# Shaping a minibinder against the phosphatase Stp

The target, serine/threonine phosphatase Stp from Bacillota: MRVYAATDIGRVRPINEDSFYAPKPGERFCAVADGMGGHNAGEVASALAIRALEEELTGSALPPEEALKRAVERANAEILKVSREKEECAGMGTTLTALYMDGKTAHIAQVGDSRAYLVRNRAILQVTTDHTLVEEMVLSGLITPSEALTHPKRNYITRALGTNERVEPDILRLDMLPGDLFLLCSDGLSNMLTERDMLDILLSGMRLEDKLHTLIERALHRGGHDNITALLVPFEEAPK

The starting minibinder, 69 residues long: MRYRIRITTREVLPDSVVEEQKEKLGTEPEFPFPVVVEMRITLPPEAKAALEAFARDHPAVEVEIEELP

Structure prediction before any mutation:
Amino acid sequence: MRVYAATDIGRVRPINEDSFYAPKPGERFCAVADGMGGHNAGEVASALAIRALEEELTGSALPPEEALKRAVERANAEILKVSREKEECAGMGTTLTALYMDGKTAHIAQVGDSRAYLVRNRAILQVTTDHTLVEEMVLSGLITPSEALTHPKRNYITRALGTNERVEPDILRLDMLPGDLFLLCSDGLSNMLTERDMLDILLSGMRLEDKLHTLIERALHRGGHDNITALLVPFEEAPK
Amino acid sequence: MRYRIRITTREVLPDSVVEEQKEKLGTEPEFPFPVVVEMRITLPPEAKAALEAFARDHPAVEVEIEELP
Repeated sequence: MRVYAATDIGRVRPINEDSFYAPKPGERFCAVADGMGGHNAGEVASALAIRALEEELTGSALPPEEALKRAVERANAEILKVSREKEECAGMGTTLTALYMDGKTAHIAQVGDSRAYLVRNRAILQVTTDHTLVEEMVLSGLITPSEALTHPKRNYITRALGTNERVEPDILRLDMLPGDLFLLCSDGLSNMLTERDMLDILLSGMRLEDKLHTLIERALHRGGHDNITALLVPFEEAPK
Repeated sequence: MRYRIRITTREVLPDSVVEEQKEKLGTEPEFPFPVVVEMRITLPPEAKAALEAFARDHPAVEVEIEELP
């Protein structure tokens, strides 16, 4: 599995509280985590989530969906434990968007408002659902998607790792096709770039590494208001 | 409510259909290109109803929904 990853602190935030996992040779998973919490605890939370994911998925014999669910449960438990043991970590949490490739099948675990996008047929699709107050309001018919974009509480997350004894991830399974591309990102990218902005870059003739850096630079140019993390994951079939 | 949802899209959906779904459902559409996806996801009942209505209006999209315990 090949993954192109980049992270940037942005132009405003004093620290980078995002974490990501890029697979080692032979590994089939990657992830992004967007940490939150005072006293720099967000970087502790996101790093703990990535560590728990790696430890649970490396060498796992479980079906991918079960392994992902266990990794989420482990991450949540580890973050809660540290948040209770260290005063400076109290109230910390993180998002997690994890991708596991099993042959021609993609498995995704989602907690929070980091995102996975699929690029197929020259279109981009957010395959994950944001766990935010405004998303719940839109899904319930209380406001429109347009109203959500400018809502005063548009950044309020309703699910995160480390906040409750139990967390329920969304679990997705998708069948892959030749030429498919995943984009995983923290909201530092998706709050700065529209899907049109992202798609125009991703459909360009550039190499994937240059597309990734262009996404980051464009988000910085648009203000860089938050930490920015992005992963590009091409679906590669073995040549015959 | 937690659901197991299987979505099958058989053909590329027009841009106008994709935009309509975004406005109605508040999330990404029922996959605007040929795909099979299965999700274990938490949705409000309104989102389930909107997805079912979308599939009725667009024969290229097939939706199977099972409520989970």

The binder's second strand pairs with the target strand bearing Ile171 and Arg173. A binder loop covers target Leu118 and Leu125, and the start of its second helix meets target Leu139. All structures and outcomes here are computed predictions, untested by experiment.

Each step edits the reference, the best binder so far, beginning with the starting design.

## The loop and the paired strand

The first edit, p.Phe33Ile, replaces a loop ring nestled among target Leu118, Arg120, Asn121, Ala123 and Leu125. All told, the variant is predicted to bind more weakly. No reliable pose emerges; isoleucine may be too compact to cover this patch.

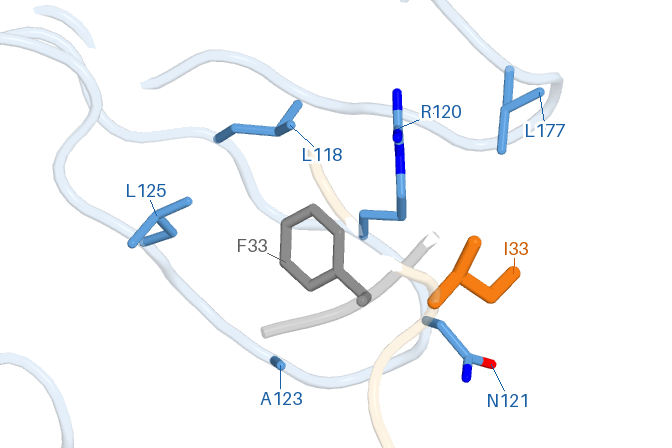
Edit p.Phe33Ile, with the old side chain gray, the new one orange, and target residues including Leu118, Arg120 and Leu125 blue. These views use one predicted model apiece and draw its polar contacts as dashes; the text follows the consensus of the predictions, so the two can differ.

In p.Glu38Phe, the old strand residue holds target Arg173 through a backbone hydrogen bond and a salt bridge. Predicted binding deteriorates sharply. The new contacts are uncertain, but a ring cannot supply the charge pairing, which may explain the loss.

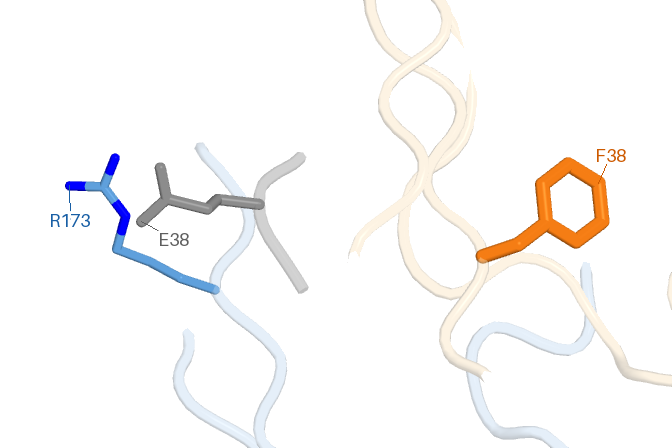
Edit p.Glu38Phe, overlaid on the reference pose beside target Arg173.

Along the same strand, p.Ile41Tyr changes a residue resting against target Asp170. My read of the prediction: probably a large loss in affinity. The binder has no dependable placement, perhaps because tyrosine needs more room.

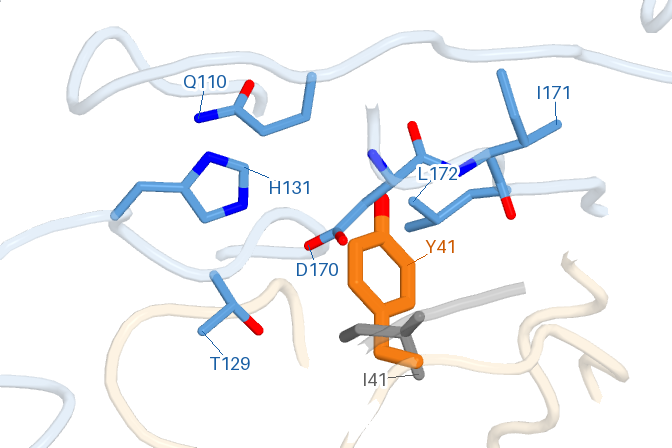
Edit p.Ile41Tyr, overlaid on the reference pose near target Thr129, His131 and Asp170.

With p.Leu25Arg + p.Glu28Asp, the first-helix leucine grazes target Leu139 and the loop glutamate lies against target Gln126. The variant is expected to lose much of its affinity. Without a trustworthy pose, neither edit can be singled out.

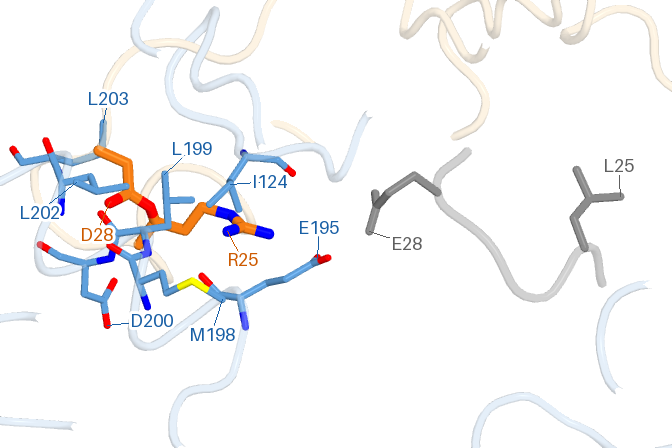
Edits p.Leu25Arg + p.Glu28Asp, overlaid on the reference pose near target Ile124, Glu195 and Leu199.

The pair p.Glu23Met + p.Thr42Trp alters light contacts: helical Glu23 with target Ser146, and strand residue Thr42 with target Arg159 and Asp170. Overall, modelled binding is weaker. The pose is unresolved, and such faint original contacts do not explain why.

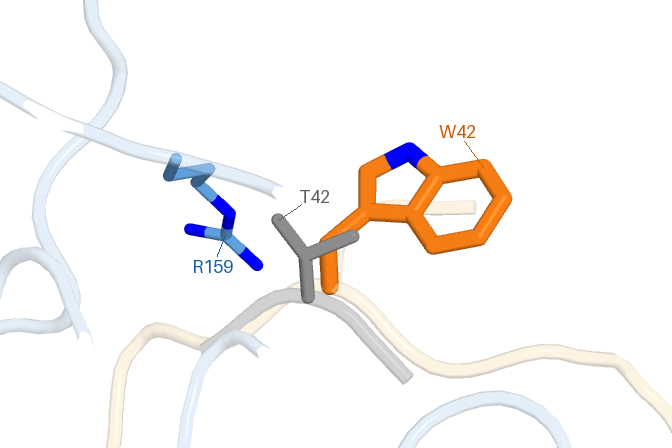
Edit p.Thr42Trp beside target Arg159.

Next, p.Phe31Val + p.Glu38Gln changes a loop ring lying on target Leu125 and the partner of target Arg173. Computed binding deteriorates. No clear pose results; reduced nonpolar coverage, the missing charge or both could be responsible.

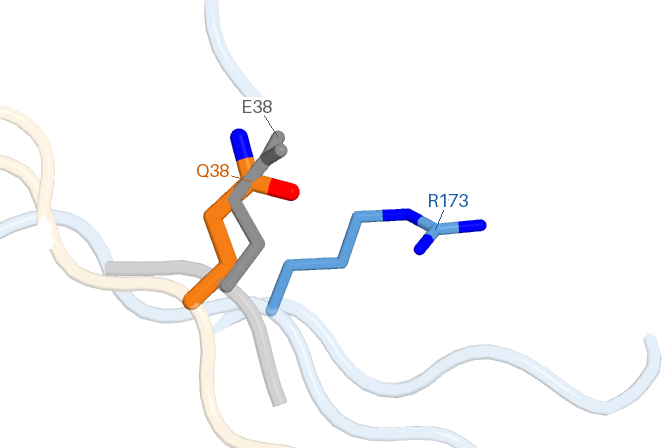
Edit p.Glu38Gln beside target Arg173.

In p.Phe31Gly + p.Pro44Met, that ring changes along with a loop proline set against target Leu139 and Ser140. The prediction reads as a probable large loss in affinity. Placement is uncertain, though both edits could loosen their loops.

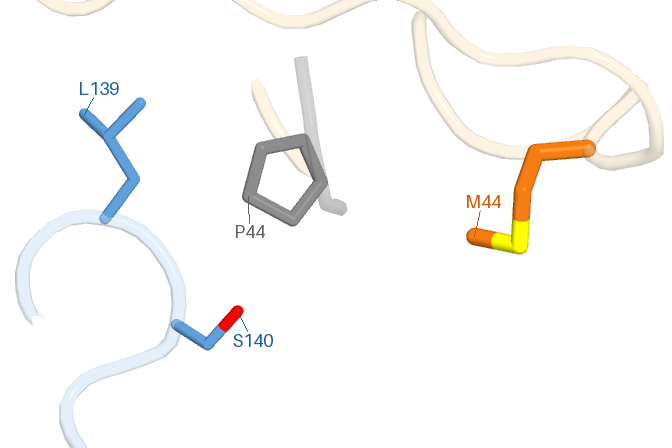
Edit p.Pro44Met, overlaid on the reference pose by target Leu139 and Ser140.

The step p.Thr27Glu + p.Glu38Ile replaces a loop threonine touching target Leu139 and, again, the partner of target Arg173. Affinity is expected to fall steeply, and no firm pose emerges. All three replacements of Glu38 remove its charge and fare worse, suggesting the acid helps, although only phenylalanine is tested alone.

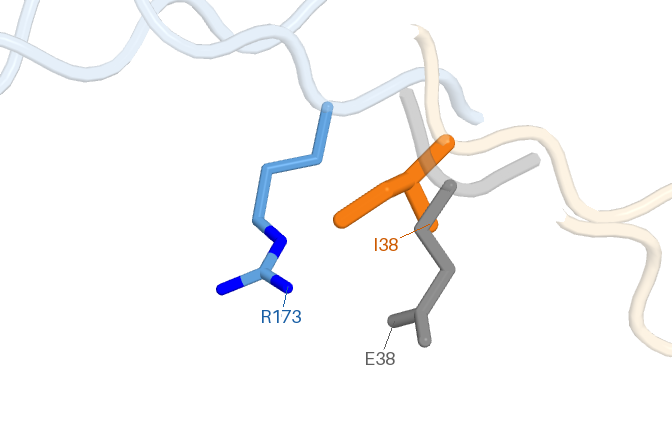
Edit p.Glu38Ile, overlaid on the reference pose beside target Arg173.

With p.Arg2Tyr + p.Phe33Tyr, the first-strand arginine forms a salt bridge to target Glu168, while the ring occupies the target's Leu118 patch. Altogether, the variant is predicted to bind far more weakly. Its contacts are unresolved; the patch may accommodate a hydroxyl poorly, but the arginine edit could also contribute.

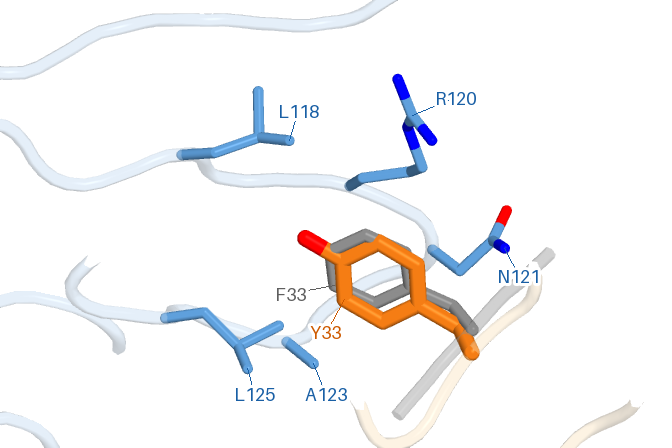
Edit p.Phe33Tyr among target Leu118, Arg120, Asn121, Ala123 and Leu125.

In p.Arg40Glu, the old strand residue pairs its charge with target Glu65 and its backbone with target Ile171. Predicted binding improves greatly, and this variant replaces the starting design as the reference. Glu40 keeps the backbone bond and bridges to target Lys69, plausibly a better-placed partner. Binder Glu38 no longer sits close to the like-charged target Glu65, and binder Arg2 switches from target Glu168 to Asp170.

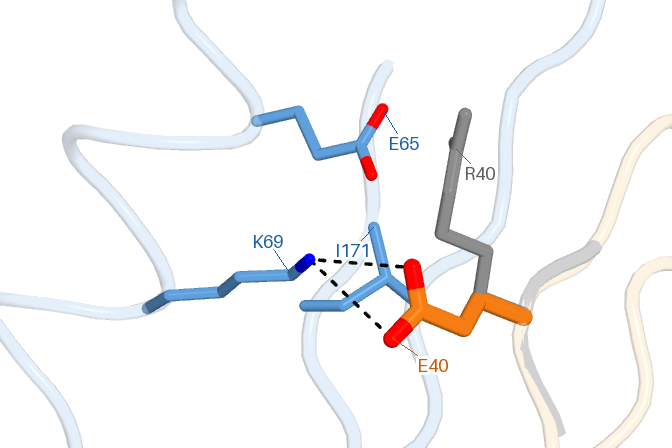
Edit p.Arg40Glu with target Glu65, Lys69 and Ile171.

## The loops and the target's Leu139 helix

The pair p.Val12Glu + p.Phe31Ala changes a loop valine skimming target Asn121 and the ring on target Leu125. My reading of the model: probably a large drop in affinity. No reliable pose remains. The result fits a need for bulk at position 31, without isolating it.

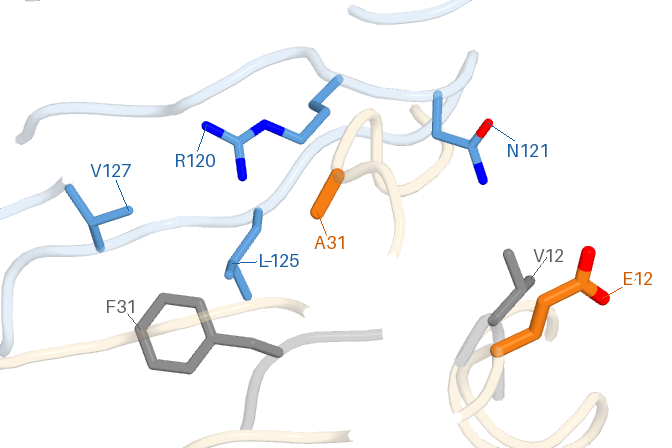
Edits p.Val12Glu + p.Phe31Ala, overlaid on the reference pose near target Asn121 and Leu125.

For p.Thr27Met + p.Pro44Tyr, the threonine now only brushes target Glu135, while the proline meets target Leu139 and Ser140. The variant is expected to lose substantial affinity. Its placement is unclear; either larger side chain might crowd this target helix.

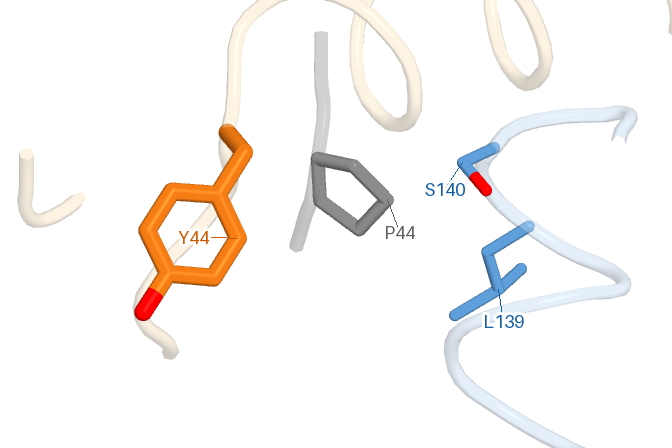
Edit p.Pro44Tyr beside target Leu139 and Ser140.

The step p.Glu28Ile + p.Glu30Val replaces two loop acids, the first now near target Glu195 and the second grazing target Leu125. All told, the variant is predicted to bind far more strongly and becomes the reference. Ile28 settles against target Leu139, while Val30 stays peripheral. Binder Thr27 gains packing with target Gln126 and backbone hydrogen bonds to target Thr129 and Glu135, although binder Phe33, Val37 and Pro44 shed some packing. Trading charge repulsion for a nonpolar contact is a likely benefit, but the edits are not tested separately.

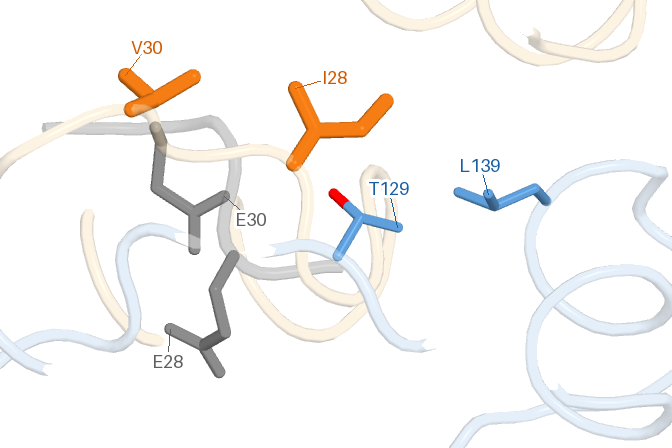
Edits p.Glu28Ile + p.Glu30Val with target Thr129 and Leu139, the old binder overlaid on the variant's pose.

In p.Gly26Tyr + p.Val37Leu, the loop glycine skims target Glu135, Val138 and Leu139, and the strand valine skims target Leu172, Arg173 and Leu174. Predicted binding remains comparable, so the reference stands. Tyr26 lies against target Glu135, Val138 and Pro145, and Leu37 against target Leu172 and Leu174. Binder Thr27 loses its backbone bond to target Glu135, possibly offsetting the extra packing.

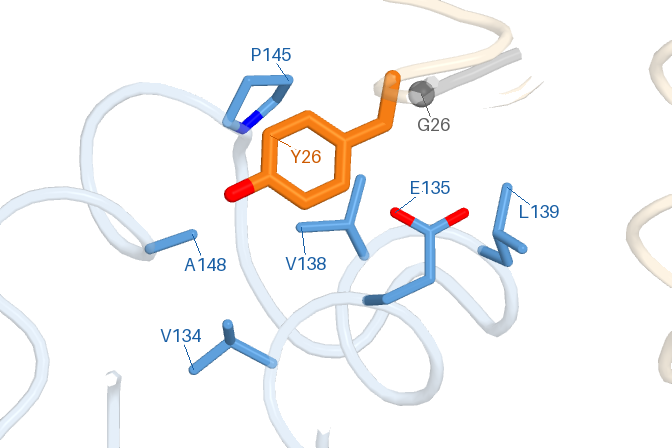
Edit p.Gly26Tyr near target Glu135, Val138 and Pro145.

## The second strand and its surroundings

The pair p.Val35Gly + p.Val37Ile changes a strand valine resting on target Leu174 and the lightly engaged Val37. I read the prediction as a probable gain in affinity, and both edits carry forward. Ile37 reaches target Val127, while Gly35 just brushes target Arg120. Binder Phe31 and Met39 lose some packing, and Pro34 loses its backbone bond to target Arg120. Isoleucine may add reach while keeping a strand-friendly branched shape, but the contacts do not fully explain the gain.

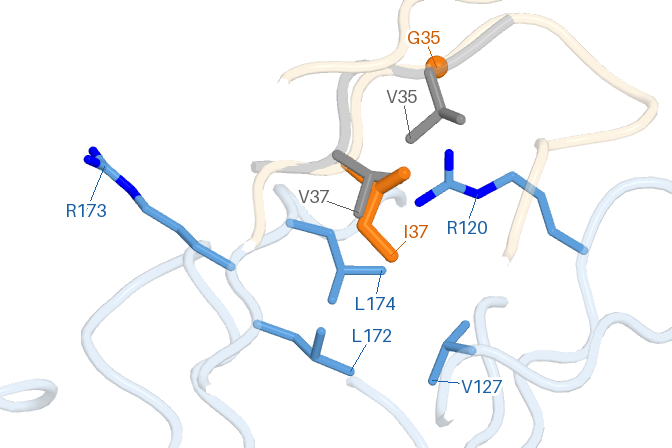
Edits p.Val35Gly + p.Val37Ile with target Arg120, Val127 and Leu174.

With p.Thr27Asn + p.Phe31Leu, the threonine hydrogen-bonds to target Thr129, Asp130 and Glu135, and the ring covers target Leu118, Leu125 and Leu174. The variant is expected to keep about the reference's affinity and is not adopted. Asn27 preserves those bonds except the one to target Asp130. Leu31 retains target Leu125, and binder Met39 and Pro44 regain packing. Similar chemistry seems sufficient at both positions.

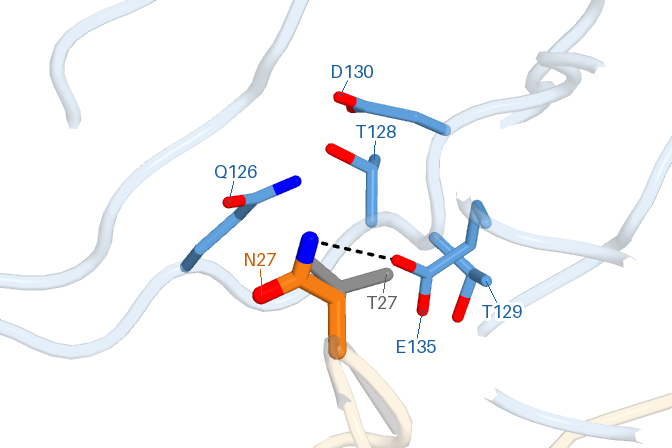
Edit p.Thr27Asn with target Gln126, Thr129, Asp130 and Glu135.

In p.Leu25Tyr + p.Gly26Lys, both old residues lightly touch the target's Leu139 helix. On balance, modelled binding is about the same, and the reference stays. Tyr25 finds no lasting partner, while Lys26 leans on target Val138 and Thr144. New contacts elsewhere, including a hydrogen bond from binder Glu23 to target Ser146, may balance the backbone bonds that binder Thr27 loses.

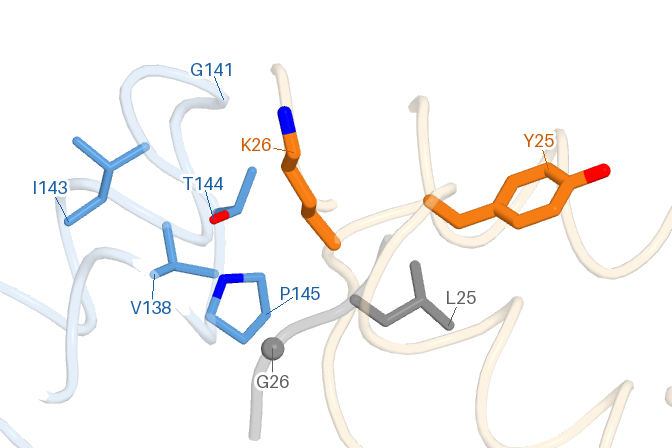
Edits p.Leu25Tyr + p.Gly26Lys near target Val138 and Thr144, the old binder overlaid on the variant's pose.

The edit p.Arg2Met removes an arginine that bridges to target Asp170 and bonds to the backbone of target Pro169, but sits near the positive target Arg159. My read: probably no real difference in predicted affinity, so Arg2 stays. Met2 rests against target Glu168, and binder Glu40 comes near target Glu65. Lost attraction and relieved repulsion at position 2 may roughly cancel.

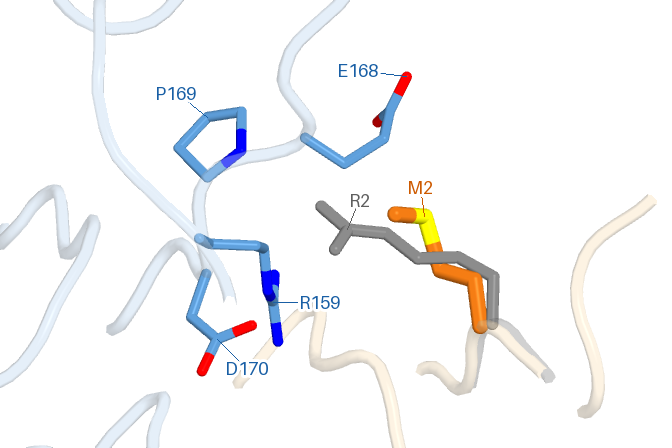
Edit p.Arg2Met with target Arg159, Glu168, Pro169 and Asp170.

## The whole interface

The best design, predicted to bind far better than the start, carries p.Glu28Ile + p.Glu30Val + p.Val35Gly + p.Val37Ile + p.Arg40Glu: MRYRIRITTREVLPDSVVEEQKEKLGTIPVFPFPGVIEMEITLPPEAKAALEAFARDHPAVEVEIEELP

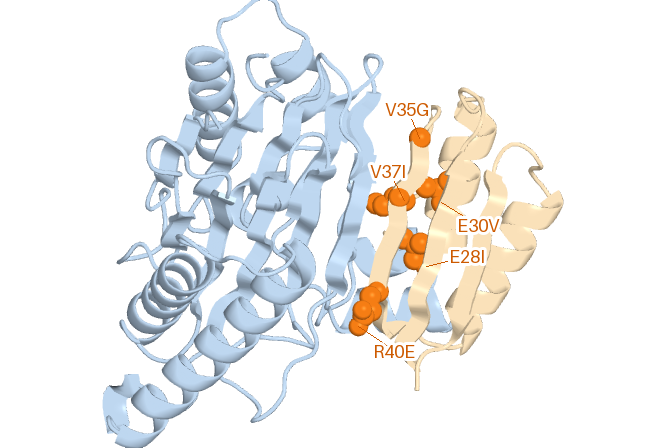
The final complex, with the target pale blue, the binder pale orange and side chains that differ from the start as orange spheres.

The predictions favor a binder strand whose positions 38 and 40 pair with the backbone of target Arg173 and Ile171. Glutamate suits both: Glu40 meets target Lys69, though the early salt bridge of Glu38 is absent from the final model. Around this strand they favor nonpolar side chains: Phe33 on the target's Leu118 patch, phenylalanine or leucine at 31 on target Leu125, Ile37 on target Val127, and Ile28 and Pro44 on target Leu139. A small polar residue at 27 supplies hydrogen bonds to target Glu135.

Binder positions 2, 25 and 26 tolerate some change. The predictions argue against isoleucine at 33, arginine at 40 and the aromatic replacements tried at 38 and 41. On the weaker evidence of paired edits, they also disfavor small residues at 31, an acid at 28 and bulky replacements for Pro44.